Shaping a minibinder against ribosomal RNA small subunit methyltransferase A

A tyrosine, paired with a second one in the same helix, marks this site on ribosomal RNA small subunit methyltransferase A from the Parcubacteria group. The binder is a helical protein of 87 residues. Nothing here has been made or assayed, so all structures and binding effects are computed predictions.

Target sequence: MKTHSDKTNDSEKFAHKKSLGQNFLTSNVVPNWMCEAAEVQNGEIILEIGPGTGMLTETLLKKGAKVIAVEADDRAISKLEETFAKEIGNQQLTIHHGDIRELTPEKLHLEDKKFKVVANIPYYLSGFLLRTLLENPIQPSNLTFLIQKELAERIARDKKESLLSLSVKVFGDPVYKKTVSRGHFHPQPKVDSAILSIYNINSKNFNNLSQNLFFSTLHLG

Starting binder: MLTEEEFKKEYKIVQNVKDANIDVLMAPDGPAKEKAIKEFKKIAKKLKGLKSEELKEDLKEDLKNFIEPLEDEGLKDVLKEVIKYLD

Predicted starting complex, target first:
């Protein structure tokens, strides 16, 4: 006699230890915190990067969001299509197969300030995505990531500015929303995570020599 | 102090290294990962002689964040070696 739990390991198996960022959330608690931080409303367009097993995806859809997901892993896409066939069929969920480094807001037909980003992303993409999404002419209205705790502290809490913290603060208001302990993940990572939100996203003009040089360079990247 | 053109050139080098590092982390274990590591090392050699302290510190912090959760000791050693190019 097969038990209900025998089927849950497929998602963990295909994603397990494939990369640094593939530790799975064990419940809907963290996704609910992320949706609260992002202020997700019924009918809003959410760009989700790296949905993996779909735990955050499910929570976003239950909140009534229209989800545009970008996923590179063929196996994750197959599972998402199976799990969310209804939501794909009624166009509440759209899955784009590809590398997020190449799938820009323009290519996804997103409109400036008319979407939010909510994502549990691999740690190695955090800096790239923060800069890329904020530097793009088509920007989200807000952004919420689940990232390494130390990175969130550096961006939102540390008094000493870095190239990364300046690149974020130039475009919006980073807020450290919540520490997420390692116990919320399986397998358990070596470090805690945090929910970081960036609000009031817009281009800003700083009249400062170092920041002016930094801005000039960012617009070229 | 760098000119705008010199900073743009160094910024591109740093971004190429970051992209190559992501390729290593995304590559499946085995020959594909070995190839990605080889390419990363090749690209990372261009960090030698980088002058911008802002870019060096940015990349150094990025690589340290990847090292902390990493279980692959061989890859940790590769990343630590690349960090030394930035000293």
């Amino acid at each position: 006699m097969k038990t209900h739990s025998d089927k849950t390991n497929d998602s963990e198996k295909f994603a397990h230890k494939k990369s640094l960022g593939q530790n799975f959330l064990t419940s809907n608690v963290v996704p609910n915190w992320m949706c609260e931080a992002a202020e997700v409303q019924n009918g809003e367009i959410i760009l989700e990067i790296g949905p993996g097993t779909g735990m955050l995806t499910e929570t976003l859809l239950k909140k009534g969001a229209k989800v545009i997901a970008v996923e590179a892993d063929d196996r994750a896409i197959s599972k998402l299509e199976e799990t969310f066939a209804k939501e794909i069929g009624n166009q509440q969920l759209t899955i784009h197969h590809g590398d997020i480094r190449e799938l820009t807001p323009e290519k996804l037909h997103l409109e400036d300030k008319k979407f939010k980003v909510v994502a549990n992303i691999p740690y190695y993409l955090s800096g790239f995505l923060l800069r890329t999404l904020l530097e793009n002419p088509i920007q989200p209205s807000n952004l919420t990531f689940l990232i390494q705790k130390e990175l969130a502290e550096r961006i939102a809490r540390d008094k000493k500015e870095s190239l990364l913290s300046l690149s974020v603060k130039v475009f919006g208001d980073p807020v450290y929303k919540k520490t997420v302990s390692r116990g919320h993940f399986h397998p358990q990572p070596k470090v805690d995570s945090a929910i970081l939100s960036i609000y009031n996203i817009n281009s800003k003009n700083f009249n400062n020599l170092s920041q002016n040089l930094f801005f000039s360079t960012l617009h070229l990247g | 102090m760098l000119t705008e053109e010199e900073f743009k050139k160094e910024y591109k080098i740093v971004q190429n290294v970051k992209d190559a590092n992501i390729d290593v982390l995304m590559a499946p274990d085995g020959p594909a990962k070995e190839k990605a590591i080889k390419e990363f090392k090749k690209i990372a050699k261009k960090l030698k002689g980088l002058k911008s302290e802002e870019l060096k510190e940015d990349l150094k912090e990025d690589l340290k964040n990847f090292i902390e959760p990493l279980e692959d000791e061989g890859l940790k050693d590769v990343l630590k070696e690349v960090i030394k190019y930035l000293d």

Each candidate changes the parent sequence, meaning the best binder so far.

1. The binder takes L70E and Y85H. L70, in a loop, has a backbone hydrogen bond to the target's K190, while Y85 in helix 4 has no stable contact. Predicted binding is essentially unchanged, and the parent sequence stays. The binder shifts position, and neither new residue holds on to the target.

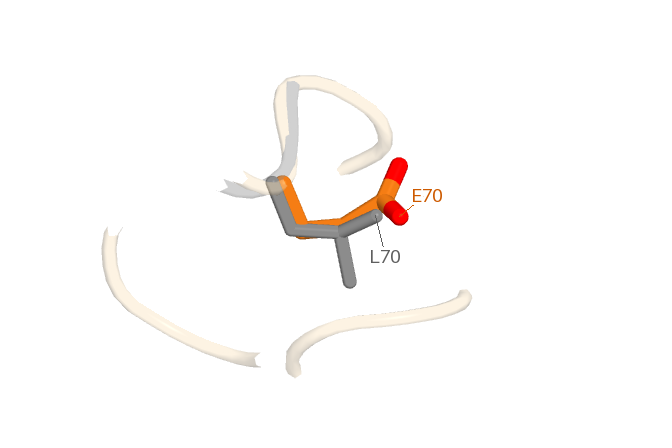
L70E, with the old binder overlaid on the new pose: old side chains are gray, new ones orange and target residues blue, though none is near enough to appear here. Only one of the repeated predictions is pictured each time, with dashes for its possible hydrogen bonds; the text follows the consensus of the predictions, so the two can differ.

2. D58S and P69A alter helix 3, where D58 rests against the target's L163 and P69 against its Y123. The pair is predicted to weaken binding and is dropped. The binder has no reliable placement, so contacts cannot explain the loss.

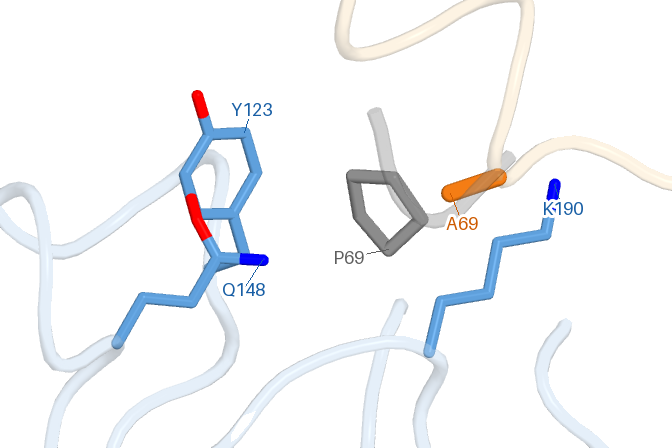
P69A with target residues Y123, Q148 and K190.

3. D58E lengthens the acid beside the target's L163, and F66Q replaces a helix 3 ring lying against its Y123 and Y124. Predicted binding is reduced, so the parent sequence stands. The placement is again uncertain. Losing an aromatic partner for the tyrosines is a plausible cause, although D58E may contribute.

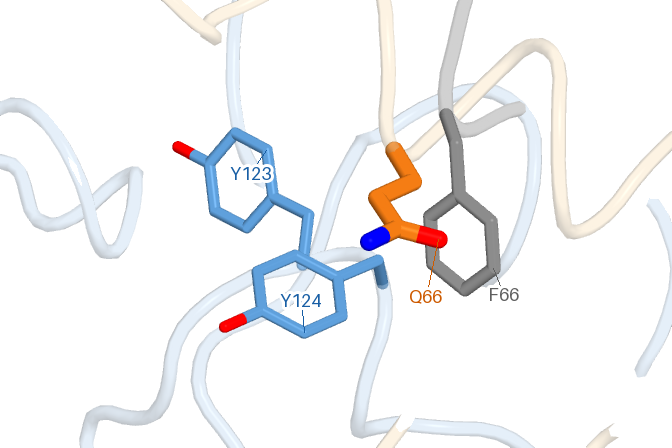
F66Q with target residues Y123 and Y124.

4. This candidate combines L25K and N65L. L25 in helix 1 leans on the target's Y124, and N65 in helix 3 makes a backbone hydrogen bond to its Q148. Predicted binding is greatly improved, making this the parent sequence. K25 still meets Y124, while L65 settles against the target's Q148, E150 and L151. The binder's E4 also gains contacts with target residues Q211 and F214. Leucine probably suits the nonpolar surface of L151 and its neighbors' side-chain stems, but the two changes share the credit.

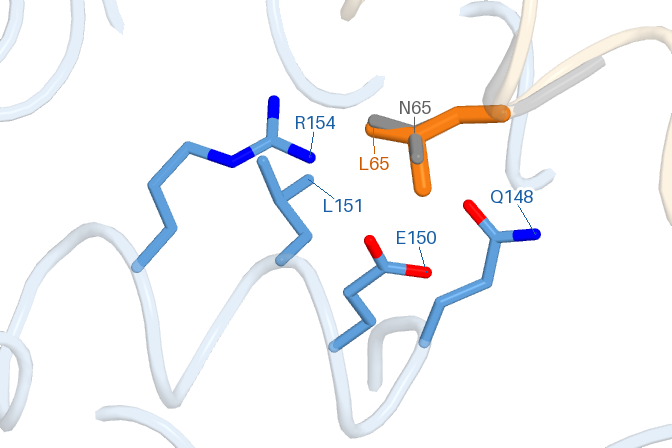
N65L with target residues Q148, E150, L151 and R154.

5. E4K and Y11A both fall in helix 1. E4 hydrogen-bonds to the target's Q211 and lies along F214 and F215, while Y11 covers its S210 and L213. The changes are predicted to weaken binding and are discarded. K4 only grazes target N212, A11 has no lasting contact, and the binder shifts, with its F7 and K8 losing contacts too. This end of the helix seems to lose its footing.

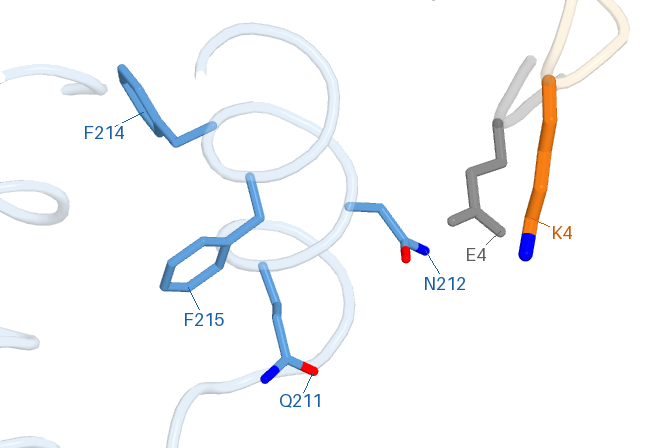
E4K with target residues Q211, N212, F214 and F215.

6. L2Y changes a loop residue that just brushes the target's F214, and Y11F removes the hydroxyl from the ring over its S210 and L213. Predicted binding is much the same, and neither is adopted. Y2 rests on F214 and F11 keeps both tyrosine contacts, suggesting that the hydroxyl is dispensable.

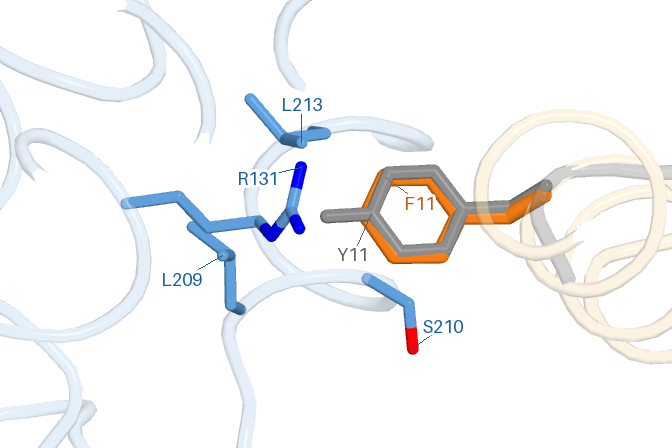
Y11F with target residues R131, L209, S210 and L213.

7. Next come M26I and P69F. M26 in helix 1 reaches the target's D99 and Y124, while P69 now only skims its Q148 and K190. With predicted binding reduced, the parent sequence is retained. F69 does meet target Y123 and K190, but I26 hardly reaches the surface and the binder's L65 leaves target L151. The branched isoleucine may lack methionine's reach, or the large ring may displace helix 3.

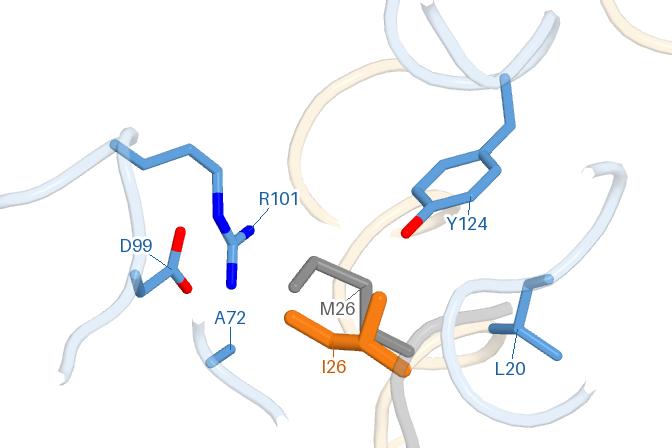
M26I with target residues A72, D99, R101 and Y124.

8. N21Y in helix 1 and I43K in helix 2 replace residues with no persistent target contact. The pair is predicted to strengthen binding, and both are carried forward. Y21 lies against the target's Y124, K43 stays out of the interface, and the binder's D62 gains a salt bridge to target R154. The added aromatic packing is the likeliest reason, though it is not tested alone.

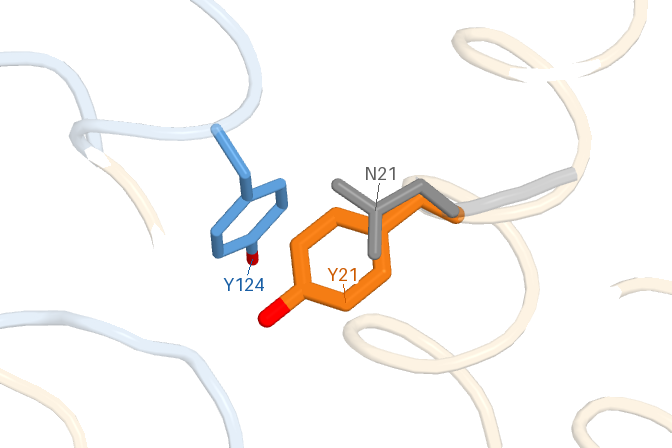
N21Y with target residue Y124.

9. D23N and D58S remove two negative charges. D23 in helix 1 forms a salt bridge with the target's R101, and D58 touches its L163. Predicted binding is about level, so the parent sequence remains. N23 hydrogen-bonds to R101 and S58 still meets L163. A new salt bridge from the binder's D19 to target R131 may offset the lost one.

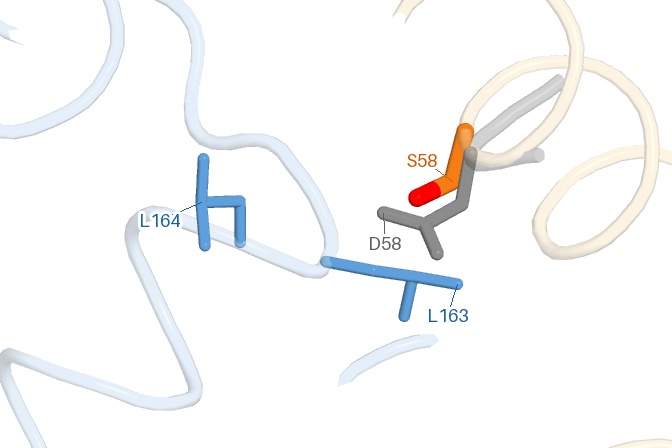
D58S with target residues L163 and L164.

10. P69A and L70E return, now together, where helix 3 runs into a loop. P69 sits against the target's Y123, and L70 is at the edge of reach of its K190. Predicted binding is improved, and this becomes the parent sequence. A69 keeps the Y123 contact, while E70 and the binder's Y21 both hydrogen-bond to that tyrosine. Binder D19 pairs with target R131, and K18 no longer crowds that like charge. Neither change brought a gain in its earlier pairing, so the benefit probably depends on their combination or on changes adopted since, such as N21Y.

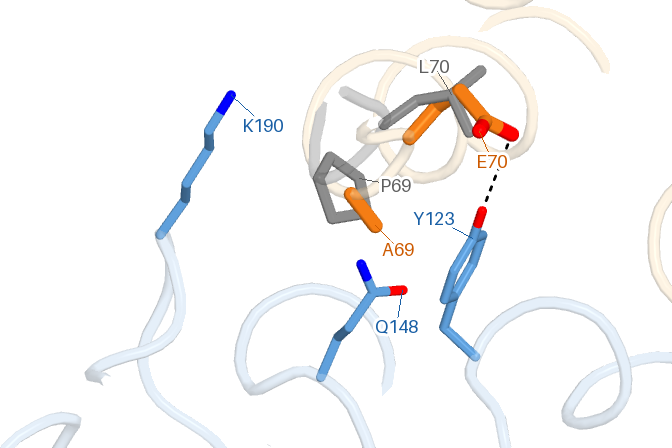
P69A and L70E with target residues Y123, Q148 and K190.

11. E54K and E68P sit far apart on helix 3, where E54 touches the target's L163 and T217, and E68 its V191. Predicted binding is effectively unchanged, and both are set aside. K54 keeps L163 and hydrogen-bonds to the backbone of target G221, while P68 gives up V191. The binder shifts and its E4 loses contacts, so gains and losses may cancel.

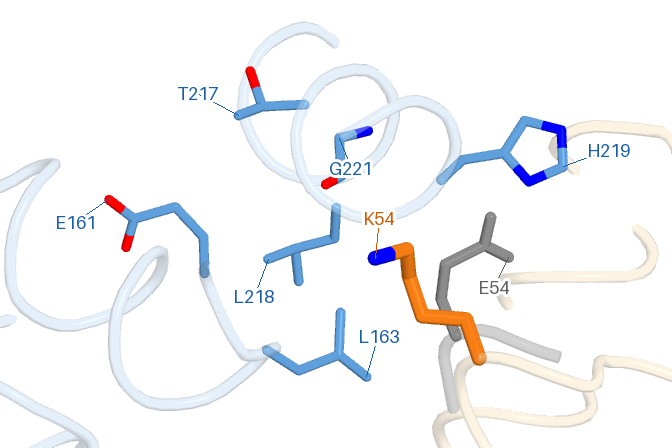
E54K with target residues L163, T217 and G221.

12. K18E reverses a helix 1 charge with no regular target partner, and E68M replaces the acid against the target's V191. There is no clear difference in predicted binding, and the parent sequence holds. E18 forms a salt bridge with target R131, and M68 touches E150 as well as V191. The binder's E4 again loses contacts, perhaps offsetting these additions.

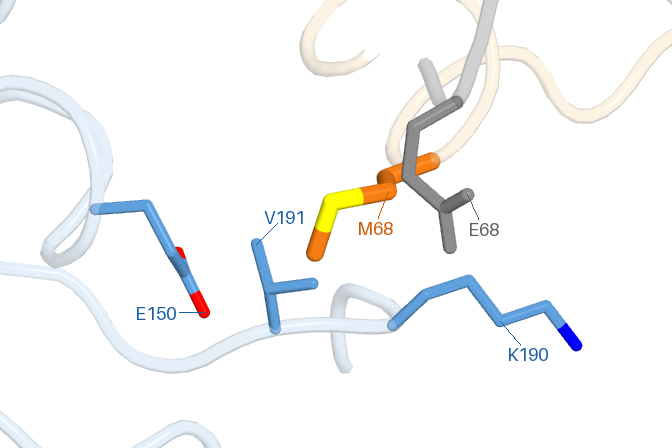
E68M with target residues E150, K190 and V191.

13. K8E changes a helix 1 residue resting on the target's Q211, and P31G a helix 2 residue outside the interface. Together they are predicted to weaken binding and are not kept. E8 merely grazes target N212, and G31 makes no stable contact. Binder E4 loses contacts, but that also happens without a predicted penalty in candidates 11 and 12. The lost lysine packing or glycine's extra flexibility may matter more.

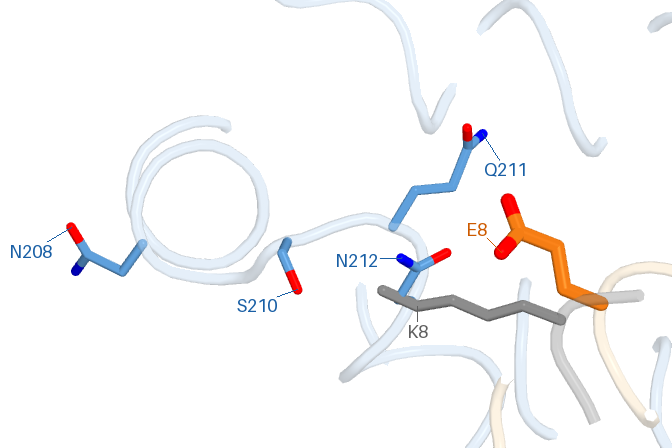
K8E with target residues N208, S210, Q211 and N212.

14. Q15L is paired with D58S. Q15 in helix 1 hydrogen-bonds to the target's R131, while D58 now forms a salt bridge with its R154, touches L163 and hydrogen-bonds to the L164 backbone. Predicted binding is roughly unchanged, and the parent sequence stays. The binder shifts, L15 lies along R131, and S58 retains only L163. The contacts do not explain why losing those polar bonds costs so little.

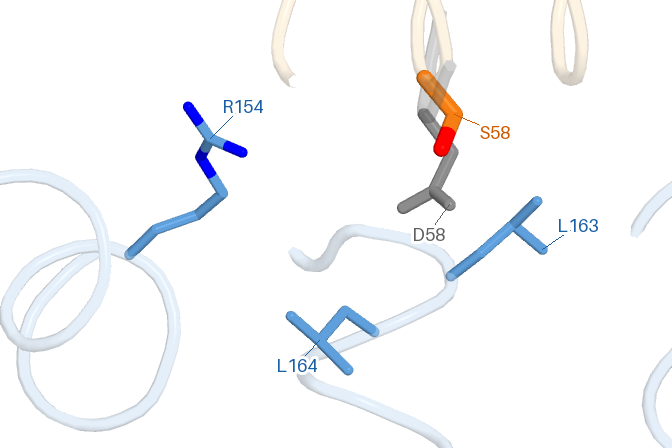
D58S with target residues R154, L163 and L164.

15. L55I and F66A change helix 3, where L55 touches the target's L163 and F66 its Y123. Predicted binding is reduced, and the candidate is dropped. I55 keeps its contact, but A66 no longer reaches the target. As in candidate 3, the missing ring is the likely cause, though neither candidate isolates it.

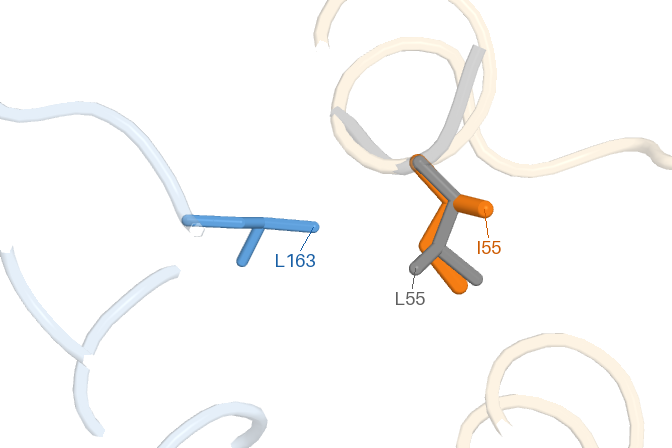
L55I with target residue L163.

16. Q15L and E68M replace the hydrogen-bond partner of the target's R131 and the acid on its V191. Predicted binding is about the same, so neither is carried forward. L15 and M68 lie against those same residues, suggesting that both positions tolerate nonpolar side chains.

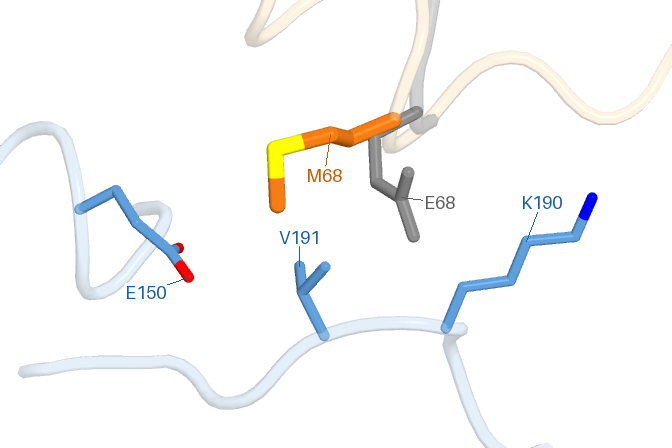
E68M with target residues E150, K190 and V191.

The best design overall is candidate 10, carrying N21Y, L25K, I43K, N65L, P69A and L70E. Its modelled interface is confident, and its predicted binding is far stronger than that of the start.

Final binder: MLTEEEFKKEYKIVQNVKDAYIDVKMAPDGPAKEKAIKEFKKKAKKLKGLKSEELKEDLKEDLKLFIEAEEDEGLKDVLKEVIKYLD

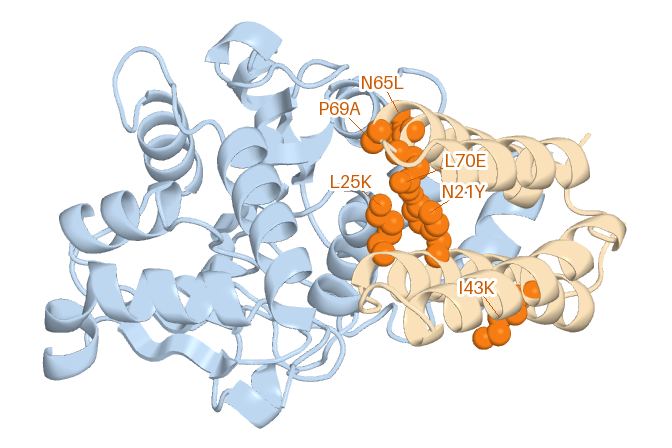
The final complex, with the target pale blue, the binder pale orange and side chains that differ from the start as orange spheres.

For this target, the predictions favor surrounding Y123 and Y124 with aromatic rings at binder positions 21 and 66, a small residue at 69 and a hydrogen-bonding glutamate at 70. Binder I22 and K25 add packing on Y124, and leucine at 65 covers the target's Q148, E150 and L151. Near the start of helix 1, the favored set is E4, F7, K8 and a ring at 11, lying along the target's S210 to T217 stretch.

Binder acids at 19, 23, 58 and 62 complement the target's R131, R101 and R154, although neutral polar residues appear tolerated at 23 and 58. Extra contacts from positions 2, 18, 54 and 68 bring no clear predicted gain. Since every change is made in a pair, the cautions are inferences: avoid removing the rings at 11 and 66, reversing the charges at 4 and 8, or combining isoleucine at 26 with a bulky residue at 69.